Target, a carrier domain-containing protein from Paenibacillus: MDAVNKIADVIVIKVKQLLEFQEDIDLDEDLIALGLNSMDLMALSVDLEDIFNIDFKPEELLFKNFSSIRKLSGLIEKKMNG
Starting nanobody, numbered sequentially along the chain: QVQLQESGGGLEQAGDSLRLSCAASGLTFPTKIAGWFRQAPGKEREFVAYIIYIYDIEYYTNSVKGRFTISRDNAKNTVYLQMNSLKPEDTAVYYCARKVRRGSGPIVSSMDYWGQGTQVTVSS

Structure prediction before any mutation:
Amino acid sequence: MDAVNKIADVIVIKVKQLLEFQEDIDLDEDLIALGLNSMDLMALSVDLEDIFNIDFKPEELLFKNFSSIRKLSGLIEKKMNG
Amino acid sequence: QVQLQESGGGLEQAGDSLRLSCAASGLTFPTKIAGWFRQAPGKEREFVAYIIYIYDIEYYTNSVKGRFTISRDNAKNTVYLQMNSLKPEDTAVYYCARKVRRGSGPIVSSMDYWGQGTQVTVSS
């Protein structure tokens, strides 16, 4: 199974917890439109850093990178290559 | 005291397969990440493959994808590396390692416990 798909599944779990969202989230769904705010972004980043053993650079902590499951999964996979 | 013991290294021909094992003893905390790393002469130690235990996510360095498979046997507290289609460039000392503490960073520097290493040599 592709690691990116498993990473995406983990992000969905964490986003659902943060937003108290019960429904499925498509890879390209706009997470900001679903309610992801700056506090959520920081909490998510800390959690994902620990889970995947990665460090986000300050310039990577942007809504642009956290705006969809697909974008965030790709960034995480790239950083796991490390 | 924690001990990791690699086994299964040896001399192989290109195209052959080899399976490495790493048994752990004395662990008092659950494993977060277990992995295989390698160091060729004159080079830095690099990750080969690792497993993130909580989500069973396997990650491989690009040069081994499709050829190597990491796996684990929790009952034996053992991690394996199945190495297929070996190439001379796979020649290195192979180390297993475990991370149990929280934190993040470069994967090699994040490991809490290391084995002593086992030599794998692949001739053309």

Every structure and every outcome described here was computed, and nothing was measured in a laboratory.

## P106N

This swap replaced a CDR3 proline of the starting nanobody, the first incumbent, with asparagine. The mutant was predicted to be neutral, and the incumbent stayed. P106 only grazed the target's N53, and N106 did the same. With so little contact at stake, a polar side chain probably had little to gain or lose here.

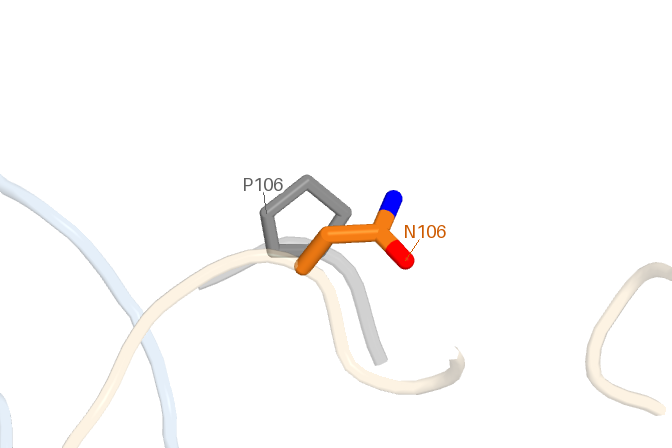
P106N in close-up, with the old side chain in gray and the new one in orange. These views use one predicted model apiece and draw its polar contacts as dashes; the description keeps to bonds found in a majority of the models.

## G105R + P106F

Two neighboring CDR3 residues changed together: glycine to arginine and proline to phenylalanine. The pair was strongly disfavored by the calculation, so neither swap was kept. In the incumbent, G105's backbone hydrogen-bonded to the target's N53, while P106 made only slight contact there. The mutant had no reliable predicted pose, so its contacts can't be read. Two large side chains may have been too bulky for this spot, but the pair doesn't show which mattered.

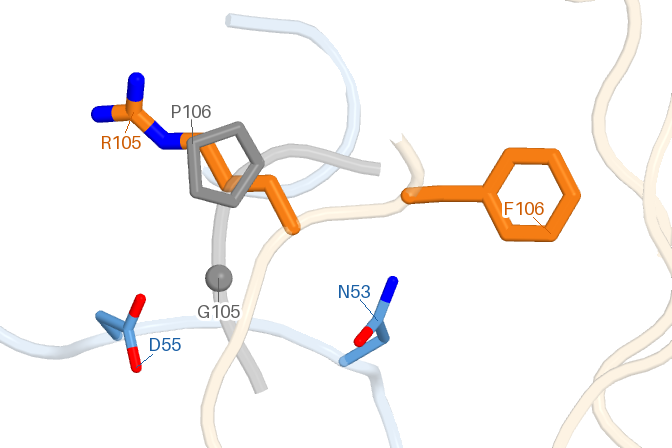
G105R and P106F in close-up, with the target's N53 and D55.

## D56N + I107V

D56N removed a negative charge in CDR2, and I107V shortened a greasy CDR3 side chain. The mutant was predicted to bind worse, and the incumbent stayed. The listed contacts don't explain why: residue 56 kept its backbone hydrogen bond to the target's K6, and residue 107 still packed against N53. One possibility is that the lost charge mattered near the positively charged K6.

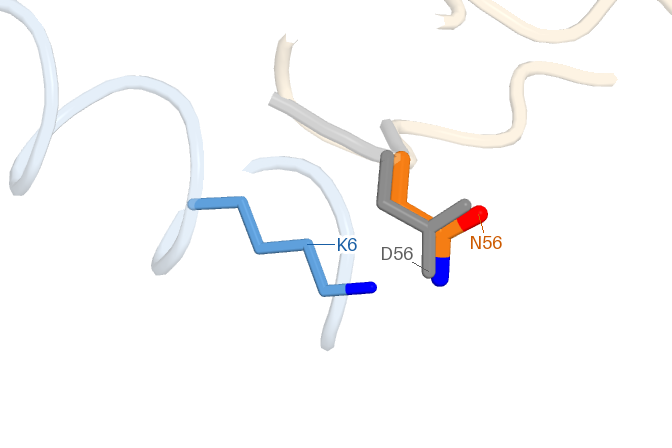
D56N in close-up, with the target's K6.

## K32R + I52M

Both swaps were conservative: lysine to arginine in CDR1 and isoleucine to methionine in CDR2. Even so, the mutant was predicted to bind far worse and was dropped. K32 had formed a salt bridge with the target's D50, and I52 had packed against F52. Arginine keeps the positive charge and methionine stays greasy, so basic chemistry doesn't account for the size of the drop. Without a trustworthy pose, the contacts can't either.

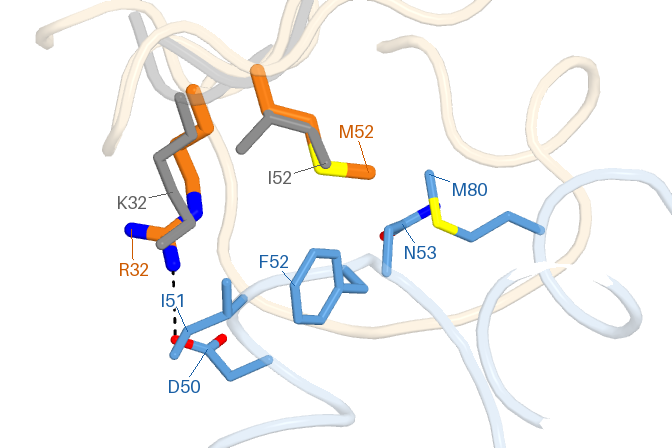
K32R and I52M in close-up, with the target's D50, I51, F52, N53 and M80.

## Y59P + S110Y

Here CDR2 lost a tyrosine to proline, while CDR3 gained one in place of serine. The calculation judged the mutant highly deleterious, and the incumbent stayed. Y59 had packed against the target's A3, E77, M80 and N81, with hydrogen bonds to N81 and the backbone of E77. S110 had hydrogen-bonded to N53. Proline has neither an aromatic ring nor a hydroxyl, a likely cost at position 59, but the modelled pose was unreliable and the two effects can't be separated.

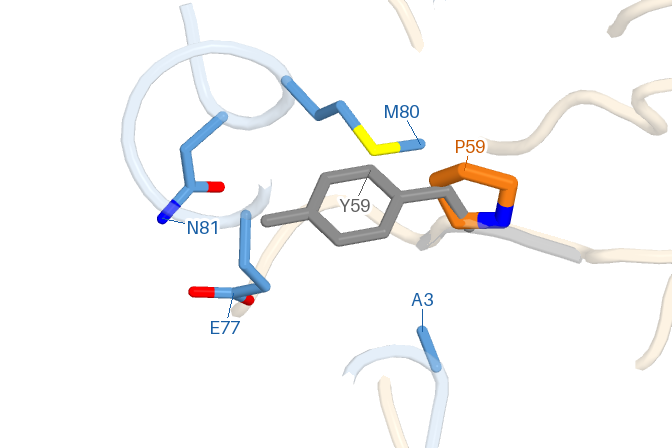
Y59P laid onto the earlier design's pose, with the target's A3, E77, M80 and N81.

## I52D

This single swap put an aspartate in the middle of CDR2. It was predicted to bind far worse, and I52 was retained. The isoleucine had packed against the target's F52, greasy surface against greasy surface. A charged side chain is a poor partner for a phenylalanine, which probably explains the drop, though the mutant's own pose couldn't be trusted.

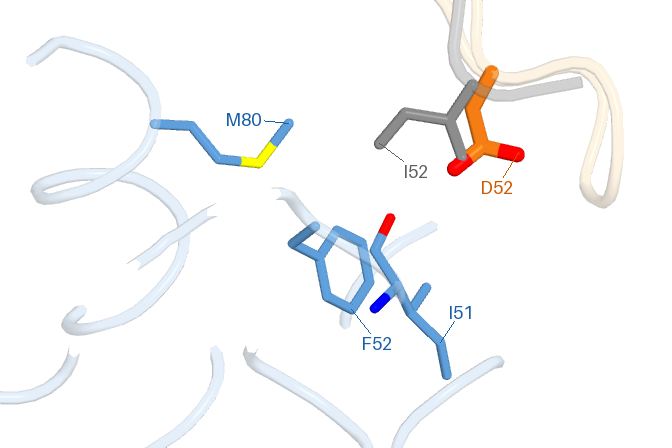
I52D laid onto the earlier design's pose, with the target's I51, F52 and M80.

## S110G

S110G, near the end of CDR3, took away only a small side chain. The calculation nevertheless disfavored it heavily, and the serine stayed. S110 had hydrogen-bonded to the target's N53. Glycine has no hydroxyl with which to replace that bond, a plausible part of the loss. No dependable pose was available to show what else shifted.

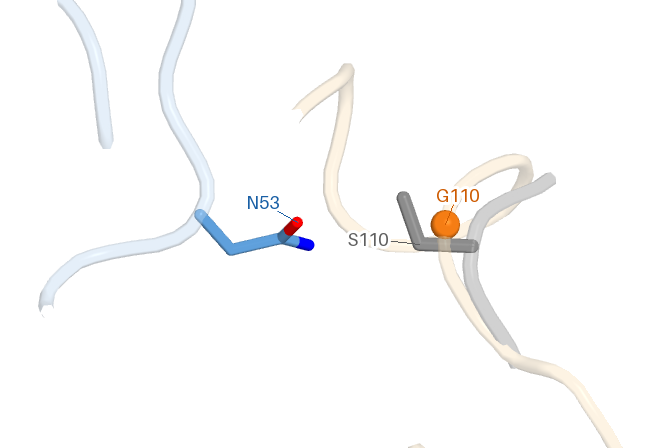
S110G in close-up, with the target's N53.

## K32P + G105S

Lysine became proline in CDR1, and glycine became serine in CDR3. The mutant was predicted to be strongly deleterious, leaving the incumbent in place. Proline can't carry the charge that K32 used in its salt bridge with the target's D50, which likely hurt. G105 had contributed a backbone hydrogen bond to N53, but the model gave no clear view of what became of it, so serine's share is unknown.

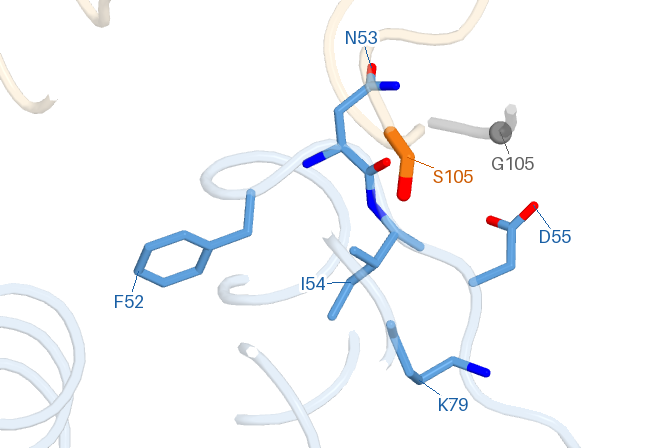
G105S laid onto the earlier design's pose, with the target's F52, N53, I54, D55 and K79.

## F29S + I54E

These swaps replaced two greasy residues with polar ones, phenylalanine to serine in CDR1 and isoleucine to glutamate in CDR2. The mutant was predicted to bind better, so both were carried forward in a new incumbent. Neither position held a steady contact with the target before or after. The contacts therefore don't explain the gain, and nothing separates the two contributions.

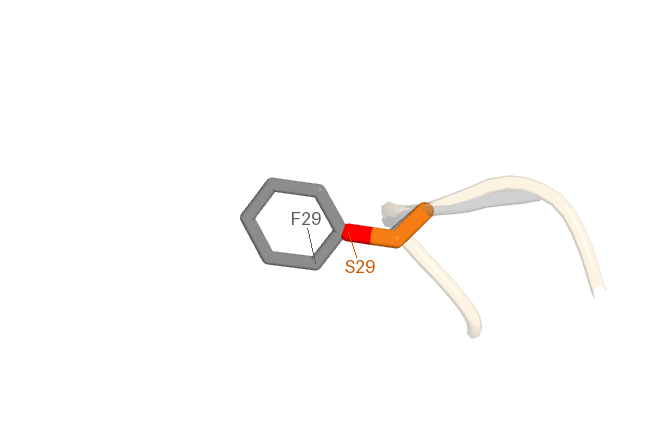
F29S in close-up.

## I57L + G103S

Built on the new incumbent, this mutant changed the shape of a greasy CDR2 side chain and added a small polar one in CDR3. It was predicted to bind far worse and was set aside. I57 had packed against the target's K6 and F52; L57 kept K6 but traded F52 for I7. G103's backbone hydrogen bond to D50 disappeared, leaving S103 with only slight contact. D56's backbone bond to K6 and S104's side-chain bond to the backbone of I54 also vanished. The combined loss of hydrogen bonds probably weighed heavily.

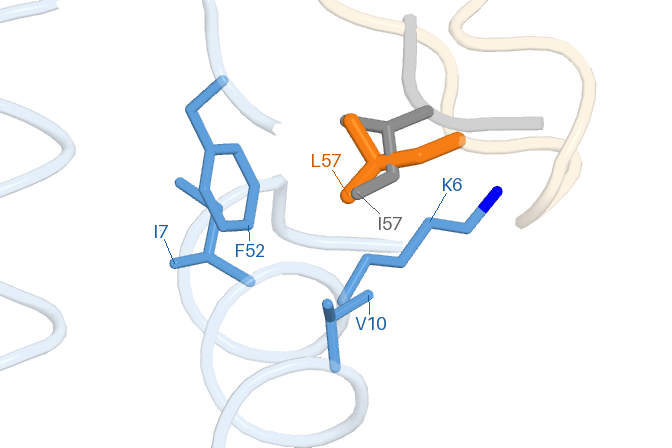
I57L in close-up, with the target's K6, I7, V10 and F52.

## K99T

K99T exchanged a long, charged CDR3 side chain for a short, neutral one. It was predicted to bind worse, and the lysine stayed. K99's hydrogen bond to the target's N53 was lost, and T99 made no steady contact, probably because it was too short. Nearby contacts also changed. K32 gained a hydrogen bond to the backbone of D50, while R102 gained packing on E49 and a bond to the backbone of I54. Against that, R102 lost its salt bridge with D50, G103 its backbone bond to D50, and S104 its packing on E49.

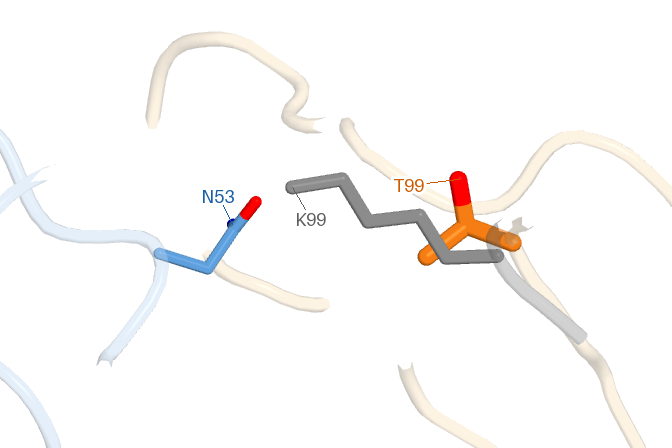
K99T in close-up, with the target's N53.

## G105R

The CDR3 arginine from the earlier pair was now tested alone. The mutant was again predicted to bind far worse, and the glycine remained. This shows that G105R is sufficient for a large predicted loss without P106F. The incumbent's G105 used its backbone to hydrogen-bond with the target's N53, and a large, charged side chain may have been too big for that close approach. The pose was too uncertain to confirm it.

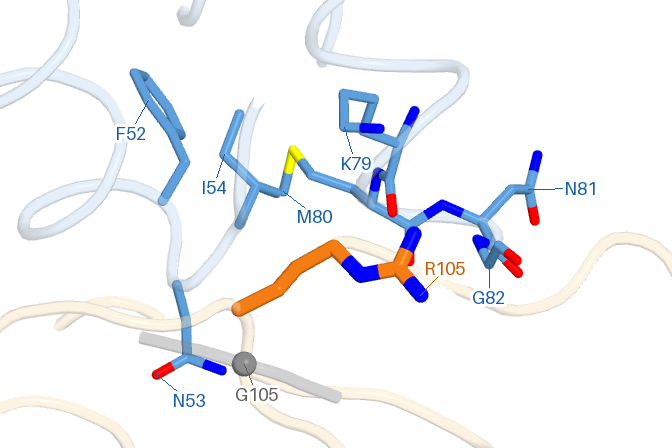
G105R laid onto the earlier design's pose, with the target's F52, N53, I54, K79, M80, N81 and G82.

## G103Y

G103Y placed a large aromatic side chain on another CDR3 glycine. The calculation disfavored it, though less severely than G105R, and the incumbent stayed. G103's backbone hydrogen bond to the target's D50 was gone, while Y103 merely brushed N53. The ring's bulk probably cost more than its slight new contact returned.

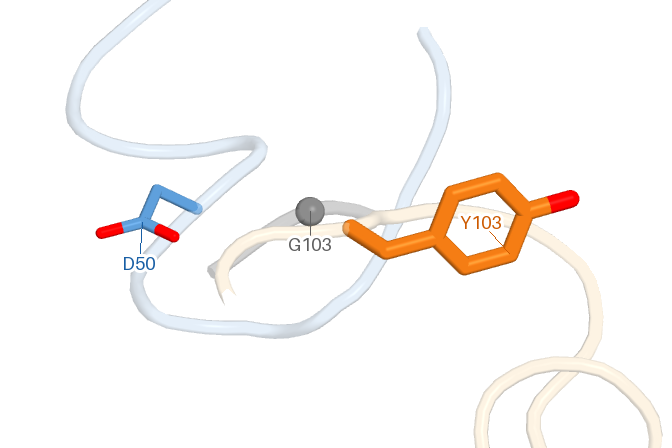
G103Y in close-up, with the target's D50.

## K32Y + I107L

Tyrosine replaced the CDR1 lysine, and leucine replaced a CDR3 isoleucine. The mutant was predicted to bind worse, so neither swap was adopted. Y32's side chain hydrogen-bonded to the backbones of the target's D50 and N53, but it couldn't replace K32's salt bridge with D50. L107 touched N53 only lightly, where I107 had packed. Y50 gained a bond to the backbone of M80, while S104 lost its packing on E49 and S110 its bond to N53. Losing the charge pair is a likely part of the cost.

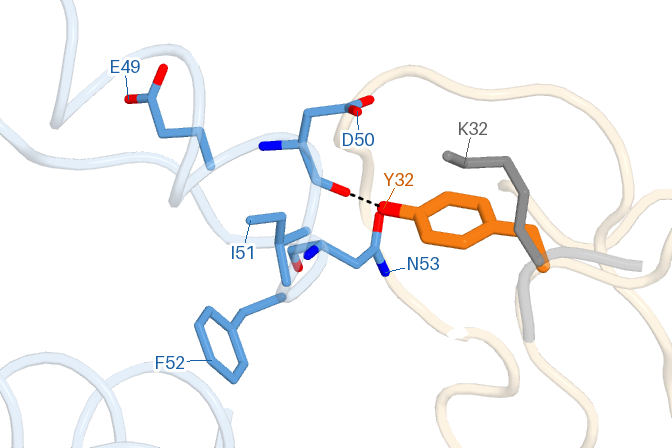
K32Y in close-up, with the target's E49, D50, I51, F52 and N53.

## I57L + P106S

The CDR2 leucine returned, this time beside a proline-to-serine swap in CDR3. This mutant was also predicted to bind worse, and the incumbent held. L57 again packed against the target's K6 and I7 rather than K6 and F52, and Y59 lost its hydrogen bond to the backbone of E77. S106 only grazed N53, as P106 had. Leucine's different shape may fit less well, but the pair doesn't prove it.

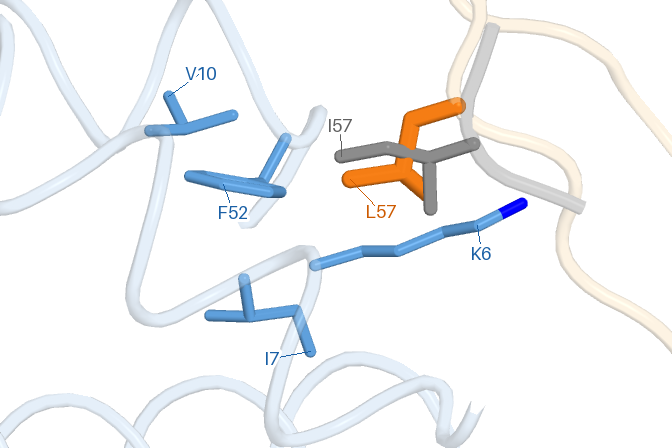
I57L in close-up, with the target's K6, I7, V10 and F52.

## G103H + I107Y

Two CDR3 positions received larger ring-bearing side chains, histidine for glycine and tyrosine for isoleucine. The mutant was predicted to bind far worse and was not kept. The incumbent had G103's backbone bonded to the target's D50 and I107 packed against N53. Added bulk at both places is a reasonable suspect, but the model offered no firm pose and no way to divide the blame.

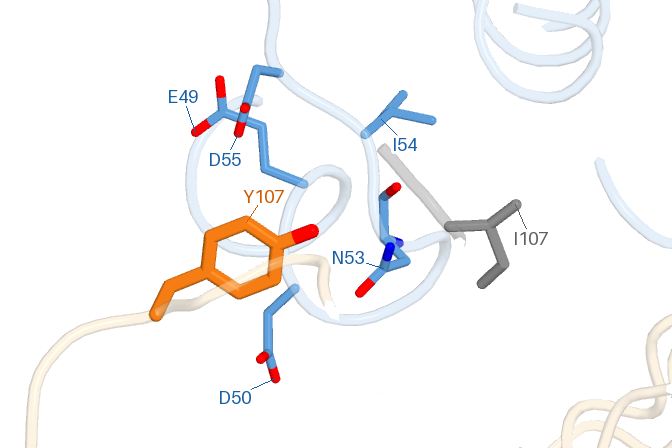
I107Y laid onto the earlier design's pose, with the target's E49, D50, N53, I54 and D55.

## I52E + S110H

Glutamate went into CDR2 and histidine into CDR3. The calculation found the mutant strongly deleterious, and both original residues stayed. As with I52D, a negative charge replaced the greasy contact with the target's F52, a probable source of trouble. S110's hydrogen bond to N53 was also at risk from the larger histidine, but the uncertain pose leaves its fate open.

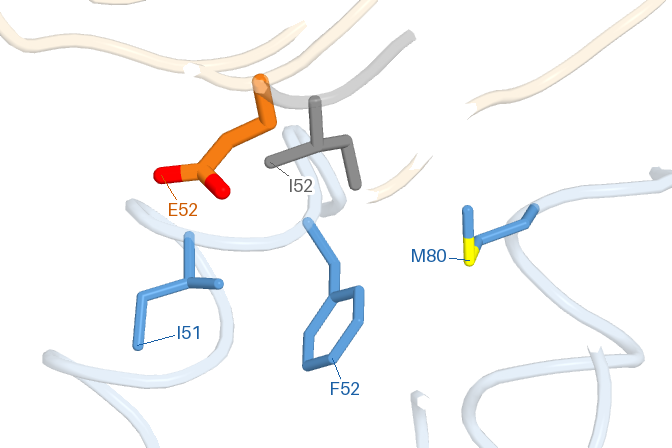
I52E in close-up, with the target's I51, F52 and M80.

## Y59W

This swap exchanged one CDR2 aromatic for a larger one. The mutant was predicted to bind far better and became the incumbent. Y59 had packed against the target's A3, E77, M80 and N81 and hydrogen-bonded to the backbone of E77. W59 kept all that packing and added I7. Its hydrogen bonds now went to N81 and the backbone of M80, and I57 gained contact with I7 too. Tryptophan's larger aromatic surface probably accounts for much of the gain.

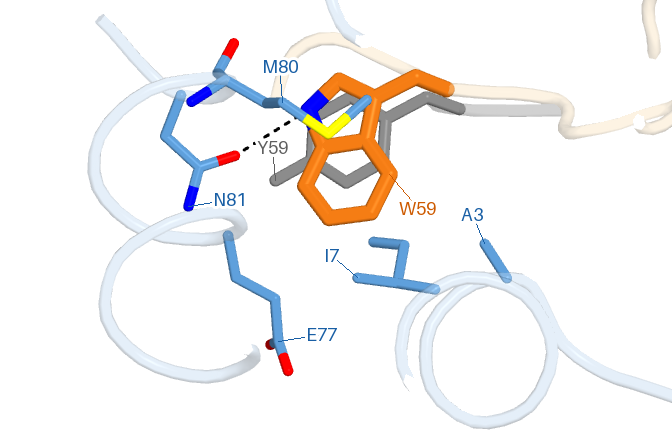
Y59W in close-up, with the target's A3, I7, E77, M80 and N81.

The best design overall carries F29S, I54E and Y59W, and is predicted to bind far better than the starting nanobody.

Final nanobody: QVQLQESGGGLEQAGDSLRLSCAASGLTSPTKIAGWFRQAPGKEREFVAYIIYEYDIEWYTNSVKGRFTISRDNAKNTVYLQMNSLKPEDTAVYYCARKVRRGSGPIVSSMDYWGQGTQVTVSS

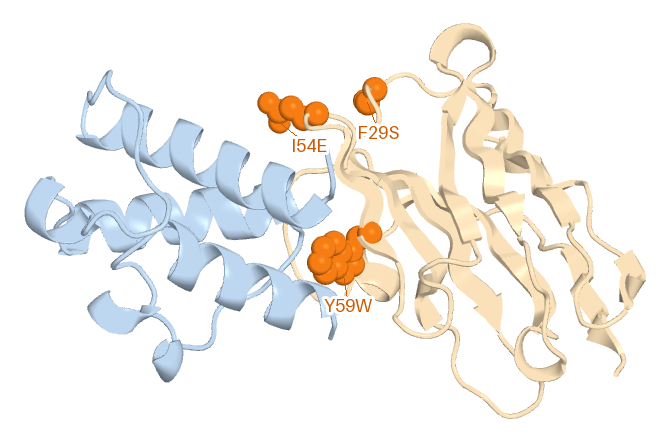
The whole final complex, with the target in pale blue, the binder in pale orange and the side chains that differ from the start as orange spheres.

## What this target wants from a binder

The predictions favor a large aromatic at binder position 59, where tryptophan reaches the target's A3, I7, E77, M80 and N81. Beside it, position 52 wants a greasy side chain against F52. Aspartate failed there alone, and glutamate and even methionine failed in pairs. Isoleucine looks preferable to leucine at 57, though leucine was never tried alone.

Around the target's D50 and N53, polar contacts matter. Lysine at 32 pairs with D50, and every replacement fared worse, always with a partner swap. K99 and S110 each supply a hydrogen bond to N53, and losing either was costly in single swaps. Glycines 103 and 105 are best left bare, since their backbones bond to D50 and N53 and a large side chain was disfavored at each. I107 is best kept, with the same caution about paired swaps.

Position 106 tolerates asparagine, so it offers some freedom. Polar residues at 29 and 54 helped as a pair, for reasons the contacts don't reveal. Above all, the predictions advise against putting negative charge against F52, bulk on the CDR3 glycines, or anything that gives up the hydrogen bonds to N53.